Side-chain requirements for a minibinder against a Bacillaceae STAS domain

The site considered here, on a STAS domain-containing protein from Bacillaceae, combines nonpolar side chains from strands, loops and a helix with several polar and charged groups. A binder must fit this uneven surface closely enough to displace water, while compensating any polar group it buries. The structures and effects on binding described below are a prediction model's estimates, plausible but never measured.

Target sequence: MPPYDGLLPSPHSETISSELSIPIVKVTDTIAILPLIGDINSARAKDLMERSLSQGSALGLSYLIIDLSGVTVVDTMVADQLFKVVAALKLAGIQVVLTGIRPEIAQTMVNLGIVIKHIPTFASLHTALIQLQKQKSILRN

Starting binder, 78 residues: SEESEKQIRAYMRILANAAIGLIKHLIKEEEEKGGESEETKEKIKRLKELAKDIKEAFENGDLEKLVDYIKELFKFLQ

Predicted structure:
Amino acid sequence: MPPYDGLLPSPHSETISSELSIPIVKVTDTIAILPLIGDINSARAKDLMERSLSQGSALGLSYLIIDLSGVTVVDTMVADQLFKVVAALKLAGIQVVLTGIRPEIAQTMVNLGIVIKHIPTFASLHTALIQLQKQKSILRN
Amino acid sequence: SEESEKQIRAYMRILANAAIGLIKHLIKEEEEKGGESEETKEKIKRLKELAKDIKEAFENGDLEKLVDYIKELFKFLQ
């Protein structure tokens, strides 16, 4: 069987790609969670943007909670890509909320001149969920 | 792969921890309403059962069940 770059039969390739793509978990009609885990390179950041926009629209989201507790390294490229995702989602009507920013990651972001203005943050996922549901209830009234 | 399995386990741990934190919050809220009514007792009982179910799904590596239990939990927020 000749090796054929990029044309190998795909079931193993699909499994690997699927396992690298962390699913978005819808928790209410309008709120979903996306944990980020490990290192995020440009390809994963692009995949994150495309999946977040596509799934956010299909799911009818108003809020996406992006949890950073599994993120161990931050540099300006990763931060820039995250902010591009946040901006794109906001244009699509989806407010991003950040959770789980470890103190050492926050210090690194300050040292790199990375500013998180106008993005709501919470210490934990469950706190964010409680607060977002409270805001939704108030608005409905 | 081993790396993919580690990422899935980390994902499940983050979800399970969030769910347990939320359950503790909701039980405290129900207890503050006065835990004497039958409705309050049933809600607390179900929340405790969900905590056990979530822990078991995490221990068994059953992501599908974990997500289903978490969705049931989030109905308490609506």
């Amino acid at each position: 069987m000749p090796p054929y770059d990029g044309l190998l039969p795909s079931p193993h390739s699909e499994t690997i790609s699927s396992e690298l793509s962390i699913p978005i978990v819808k928790v209410t009609d309008t709120i979903a969670i996306l944990p980020l885990i490990g290192d995020i390179n440009s390809a994963r950041a692009k995949d994150l943007m495309e999946r977040s926009l596509s799934q956010g629209s299909a799911l009818g989201l108003s809020y996406l909670i992006i949890d950073l507790s599994g993120v161990t390294v931050v540099d300006t490229m990763v931060a820039d890509q995250l902010f591009k995702v946040v901006a794109a989602l906001k244009l699509a009507g989806i407010q991003v909320v950040l959770t789980g920013i470890r103190p050492e990651i926050a210090q690194t972001m300050v040292n790199l001149g990375i500013v998180i203005k106008h993005i709501p943050t919470f210490a934990s996922l469950h706190t964010a969920l409680i607060q977002l549901q409270k805001q939704k209830s108030i608005l409905r009234n | 792969s081993e790396e993919s399995e580690k990422q899935i386990r980390a994902y499940m741990r983050i979800l399970a921890n969030a769910a347990i934190g939320l359950i503790k919050h909701l039980i405290k809220e129900e207890e503050e309403k006065g835990g004497e009514s039958e409705e309050t007792k049933e809600k607390i009982k179900r929340l405790k059962e969900l905590a056990k179910d979530i822990k078991e799904a995490f221990e068994n590596g059953d992501l599908e069940k974990l997500v289903d239990y978490i969705k049931e939990l989030f109905k308490f927020l609506q």

In the starting model, the binder's first helix lays A10, Y11, I14 and L15 across a target patch formed by I22, P23, V25, I33, P35 and I37. Farther along, binder A18, L22 and H25 meet the target helix bearing L125 and I130. Binder F74, in the third helix, rests against target V27 and L129, and binder L77 reaches target Q133. Each design is compared with its parent, the best design up to that point.

1. Mutations G21→N and Q78→N lower computed binding. In the parent, G21 of the first helix only grazes target H126, and the terminal Q78 is marginally close to target T28 and Q133. The model cannot place the mutant reliably. Asparagine may crowd a spot where glycine leaves room, but the two changes cannot be separated.

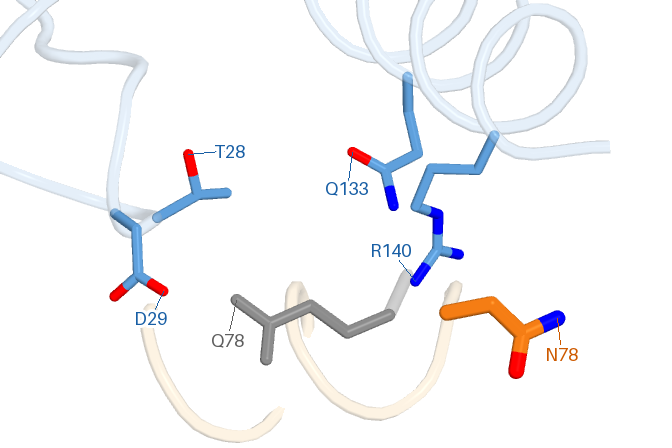
Binder Q78→N near target T28, D29, Q133 and R140, with the old side chain gray, the new one orange and target residues blue. Dashes in these pictures mark polar contacts in a single prediction; some don't hold up in repeat predictions, and the text doesn't count them.

2. With L15→G and H25→I, the design underperforms in silico by a wide margin. These first-helix positions originally cover target I33 and I130, respectively, and no dependable complex emerges after the change. Glycine removes a nonpolar side chain and tends to destabilize helices, while isoleucine replaces a flat ring with a branched group. Either could contribute.

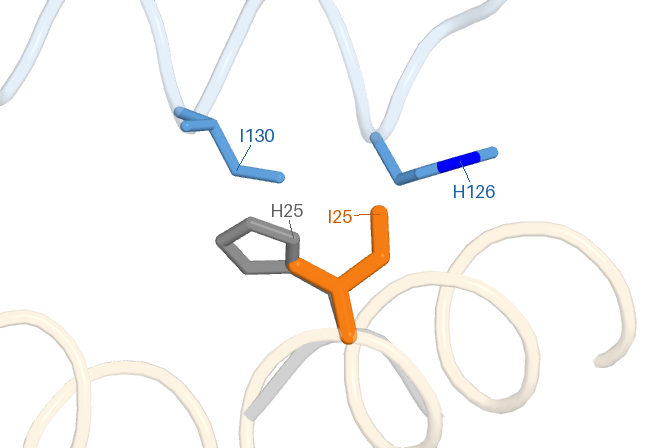
Binder H25→I beside target H126 and I130, with the variant laid onto the earlier design's pose.

3. The single mutation H25→M sends computed binding down. The parent's histidine lies against target I130, whereas the methionine design has no well-defined placement. Methionine is a reasonable partner for isoleucine in general, so the result suggests that this position needs more than hydrophobicity, perhaps a ring or a polar group.

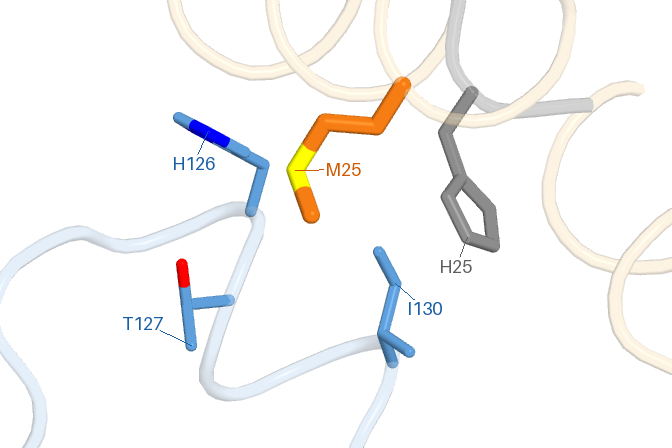
Binder H25→M with target H126, T127 and I130.

4. On mutation of Y11→D, computed binding falls steeply. The tyrosine spreads over target I22, P23, V25, P35 and I37 and donates a hydrogen bond to the P23 backbone. With aspartate, the binding mode becomes uncertain. A short carboxylate presumably cannot cover this surface and is costly to strip of water among nonpolar neighbors.

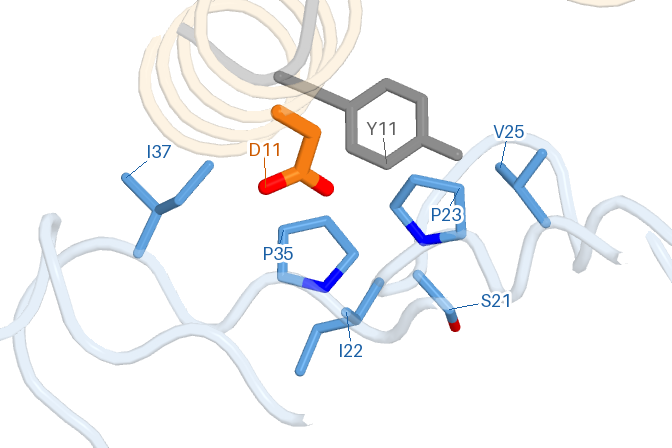
Binder Y11→D amid target S21, I22, P23, V25, P35 and I37.

5. The design carrying A18→H and H25→V underperforms its parent in silico. Binder A18 normally sits against target L125, and H25 against target I130, but the mutant's position is unresolved. Histidine may be too bulky for the alanine's place, and valine may be a poor substitute for a ring. This pair alone cannot distinguish the possibilities.

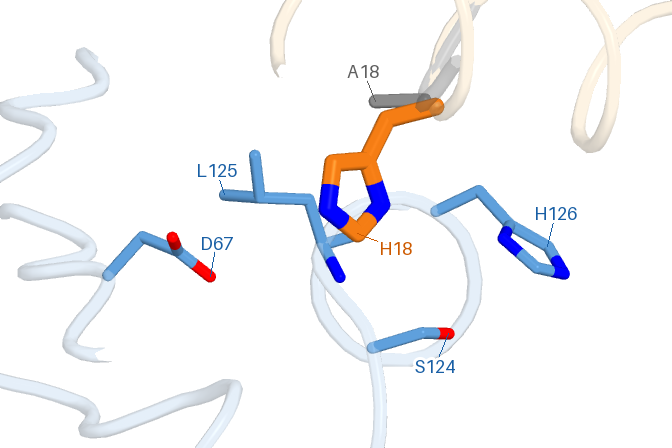
Binder A18→H near target D67, L125 and H126, with the variant superimposed on the earlier pose.

6. Mutation A10→M leaves computed binding about level. Methionine contacts target I37 just as alanine does, while the binder shifts and V67 of its third helix meets target V25. Position 10 apparently has room for a longer nonpolar side chain but gains little from it. The parent is retained.

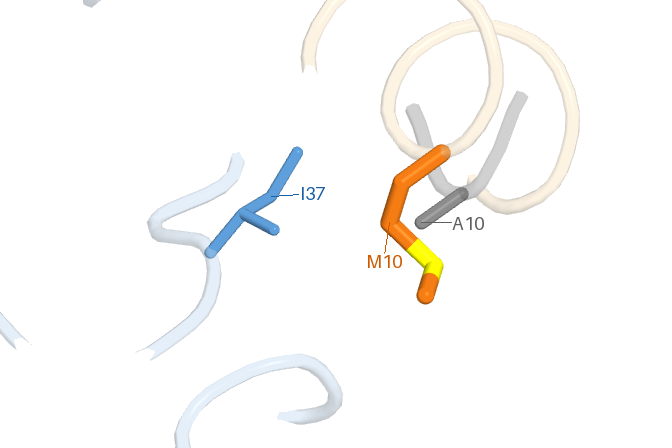
Binder A10→M next to target I37.

7. Together, Q7→E and H25→Y make little difference in silico. Binder Q7 lies loosely near target E19, I37 and R44, and glutamate forms a salt bridge with R44. Tyrosine at binder position 25 keeps the contact with target I130 and adds a hydrogen bond to K134. However, the binder moves and its Y11 loses target V25. Gains and losses may cancel, and neither mutation is carried forward.

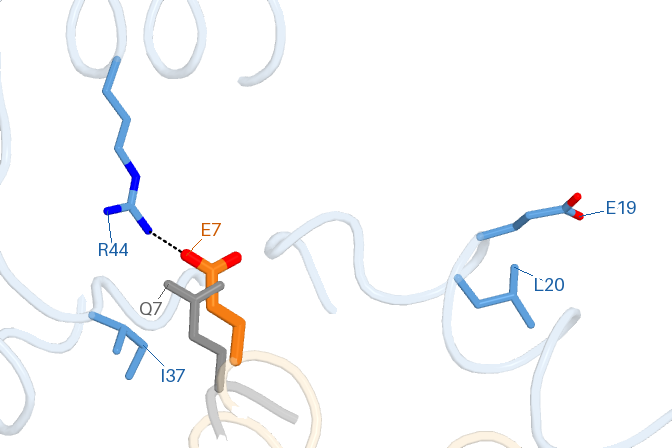
Binder Q7→E with target E19, L20, I37 and R44.

8. Introducing I14→N and F74→L reduces computed binding. In the parent, I14 covers target P35 and I37, while F74 spans target V27 and L129. The mutant cannot be positioned with confidence. One change makes a nonpolar contact polar and the other shrinks an aromatic side chain, so the loss could arise in either binder helix.

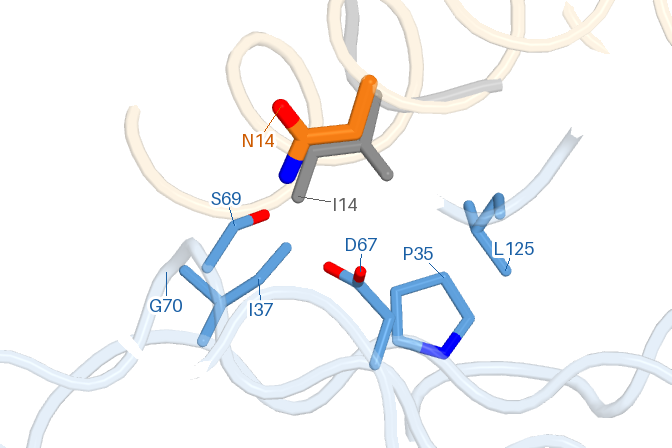
Binder I14→N near target P35, I37, D67 and L125, with the variant overlaid on the earlier pose.

9. With A10→E and Y11→L, the design underperforms in silico. Both original residues contact target I37, and the model gives no trustworthy arrangement for their replacements. Leucine is nonpolar but lacks tyrosine's broad face and the hydroxyl needed to bond to the target P23 backbone. Glutamate also brings charge beside target I37, so leucine need not be solely responsible.

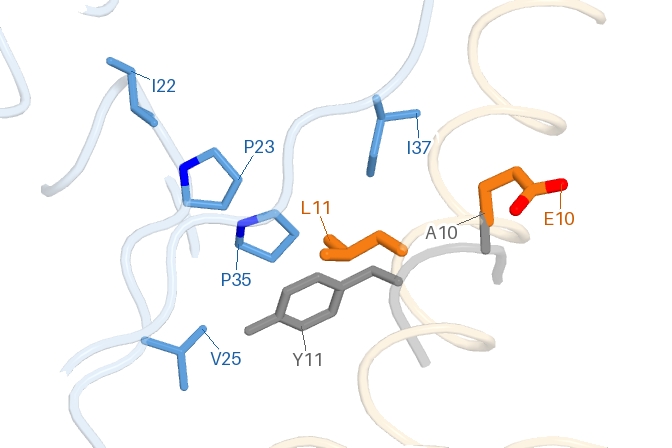
Binder Y11→L and A10→E with target I22, P23, V25, P35 and I37.

10. After S1→Q and A10→K, computed binding goes down. The binder's N-terminal serine has no persistent target contact, which makes the loss of alanine against target I37 the likelier cause, although the mutant's placement is too uncertain to check. Given that methionine is tolerated at position 10, charge is a more plausible difficulty than length.

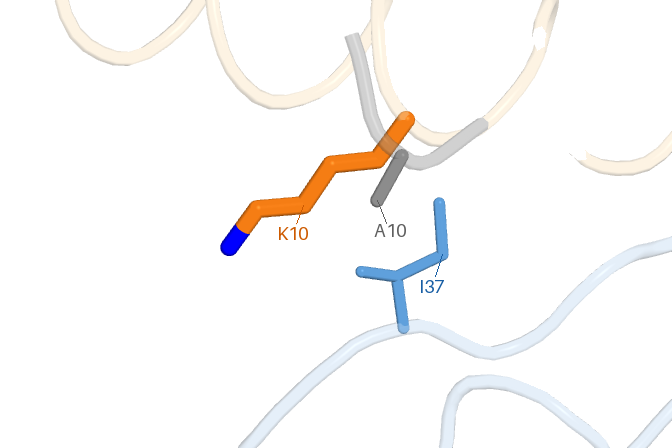
Binder A10→K beside target I37.

11. Taken alone, H25→V underperforms in silico. The histidine's contact with target I130 gives way to an ill-defined complex, showing that valine could account for the loss in design 5 without any help from A18→H. Methionine and valine both fare poorly here, while tyrosine holds level in a double mutant, a pattern consistent with a preference for a ring bearing a polar group.

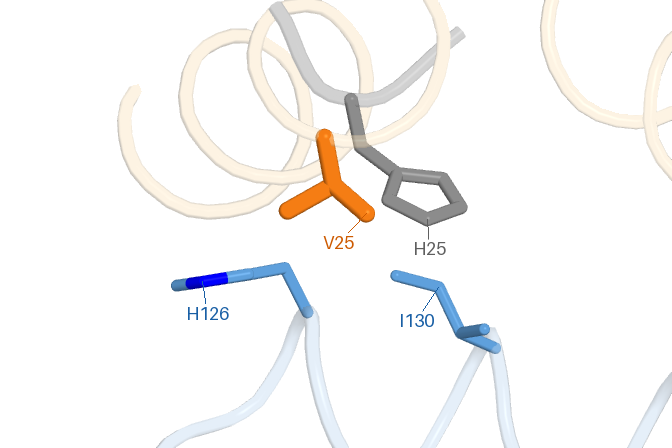
Binder H25→V facing target H126 and I130.

12. Combining A18→Q with G21→N brings computed binding down. The parent presents these small residues toward target L125 and H126, and the mutant finds no reliable fit. Larger amides may hold the two helices apart. Because G21→N also occurs in the unfavorable design 1, the effect of glutamine itself remains open.

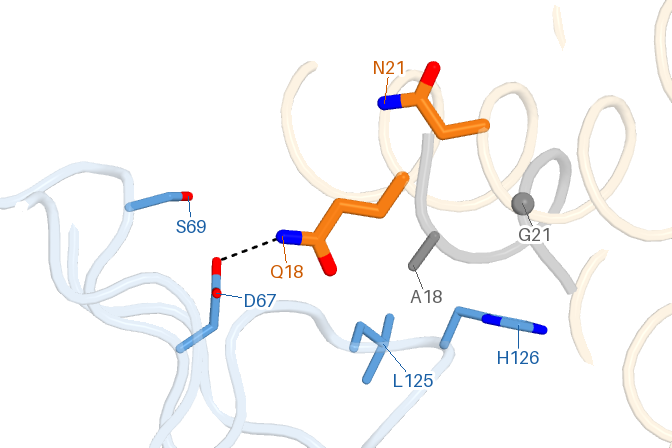
Binder A18→Q and G21→N with target D67, S69, L125 and H126.

13. Mutation I14→T causes a drop in computed binding. Isoleucine lies against target P35 and I37, while the threonine design has no settled orientation. Threonine preserves the branching but is smaller and carries a hydroxyl. Together with the asparagine in design 8, this suggests that the position needs substantial nonpolar bulk.

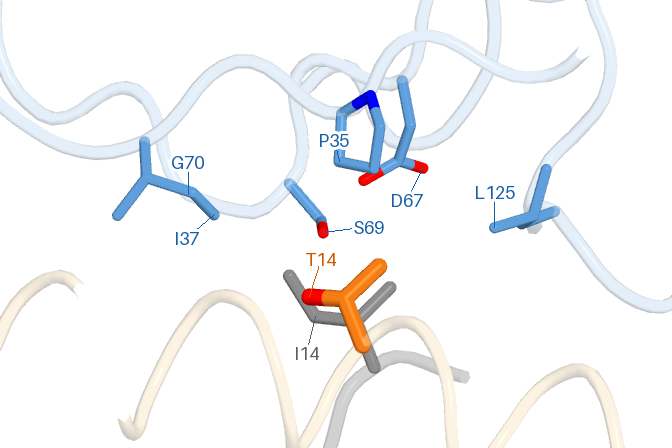
Binder I14→T near target P35, I37, D67, S69 and L125.

14. With E2→P and L77→A, the design outperforms its parent in silico. Neither residue at position 2 makes lasting contact with the target. In the C-terminal loop, alanine preserves leucine's contact and backbone hydrogen bond with target Q133. The binder shifts so that its A18 gains target H126, its V67 meets target V25, and its I70 meets target V27. The benefit may come from this reseating, though the contacts do not reveal which mutation drives it. Both pass into the new parent.

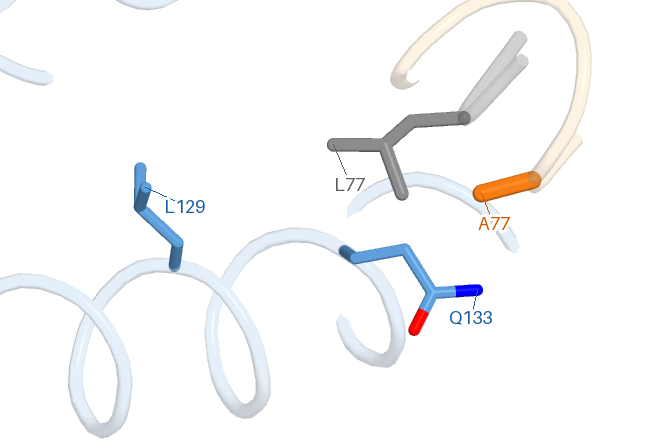
Binder L77→A with target L129 and Q133.

15. Mutation K71→Q raises computed binding. In the third helix, the parent's lysine rests against target V27. Glutamine keeps that contact and adds a hydrogen bond to the backbone of target K26. A neutral amide suits an exposed strand backbone, and removing positive charge near a target lysine may also help. This design becomes the parent.

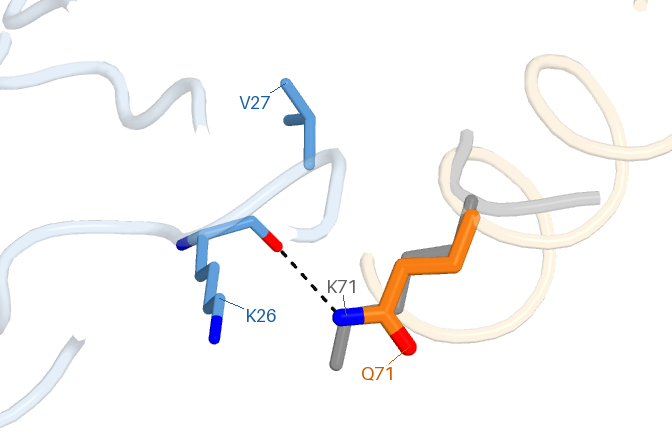
Binder K71→Q alongside target K26 and V27.

16. On introducing L22→M and L26→F, computed binding rises sharply. Binder L22 contacts target I130, whereas the more flexible methionine also reaches H126 and L129. Binder position 26 only brushes target Q133, before and after. As the binder shifts, its F74 gains target I31 and L132 and a backbone hydrogen bond to Q133, while its L15 loses a contact with target V25. Methionine offers the more direct explanation, but phenylalanine could influence how the binder's helices sit. Both mutations are kept.

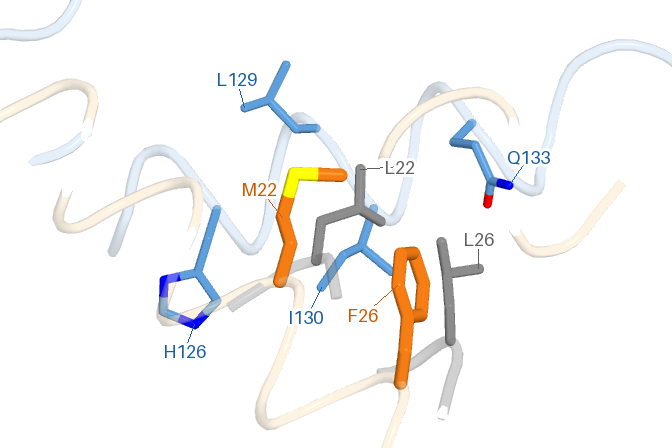
Binder L22→M and L26→F with target H126, L129, I130 and Q133.

17. The design with E3→Q and A18→K underperforms heavily in silico. Binder E3 has no stable target contact, but A18 now nestles against target L125 and H126, and the mutant cannot be placed with any assurance. A long, charged lysine probably fits badly there. Every design that enlarges position 18 loses ground, although each also carries a second mutation.

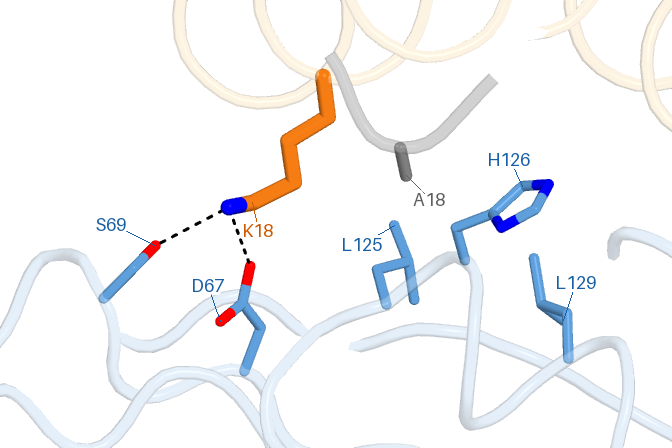
Binder A18→K among target D67, S69, L125, H126 and L129.

18. Following E29→R and K75→L, computed binding declines. The parent's E29, in the first helix, forms a salt bridge with target K134, whereas arginine merely skims target Q133. Position 75, in the third helix, stays at the fringe of Q133 with either side chain. The binder shifts and its F26 settles against Q133, yet this apparently does not repay the loss. Charge reversal beside target K134 is the likelier cause, and the parent stands.

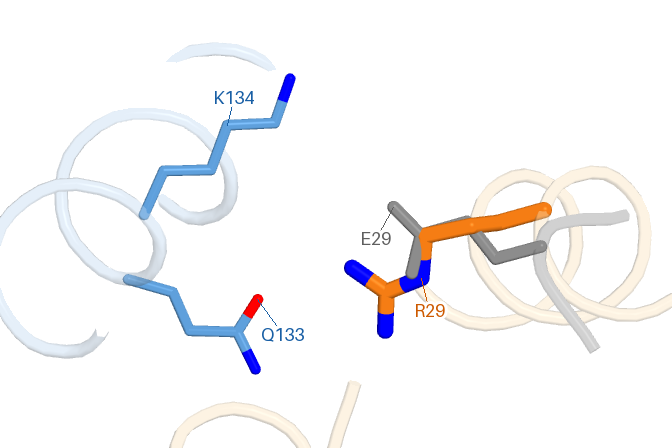
Binder E29→R near target Q133 and K134.

The best design overall is design 16, which carries E2→P, L22→M, L26→F, K71→Q and L77→A. It far outperforms the starting binder in silico, and its interface is predicted with confidence.

Final sequence: SPESEKQIRAYMRILANAAIGMIKHFIKEEEEKGGESEETKEKIKRLKELAKDIKEAFENGDLEKLVDYIQELFKFAQ

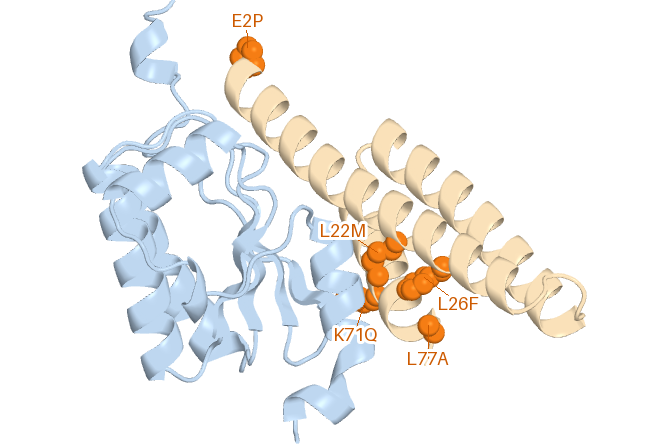
The final complex, with the target pale blue, the binder pale orange and side chains that differ from the start shown as orange spheres.

The predictions favor a nonpolar interface with well-matched polar groups at its edges. At the target patch around P23, P35 and I37, they favor binder Y11, whose ring supplies coverage and whose hydroxyl bonds to the backbone, supported by bulky nonpolar I14 and by L15 against target I33. Binder position 10 accepts alanine or methionine. Along the target helix, the preferred arrangement is small residues at binder positions 18 and 21, M22 (introduced together with F26) reaching target H126, L129 and I130, and a polar ring at position 25. Binder H25 and E29 both engage target K134 in the final model.

From the binder's third helix, the favored design places V67 and I70 against target V25 and V27, offers the Q71 amide to the target K26 backbone, and seats aromatic F74 between the target's strands and helix. Single mutations argue against aspartate at binder position 11, threonine at 14, and methionine or valine at 25. Paired mutations suggest, less firmly, avoiding charge at position 10, glycine at 15, larger side chains at 18 and 21, a smaller one at 74, and positive charge at 29.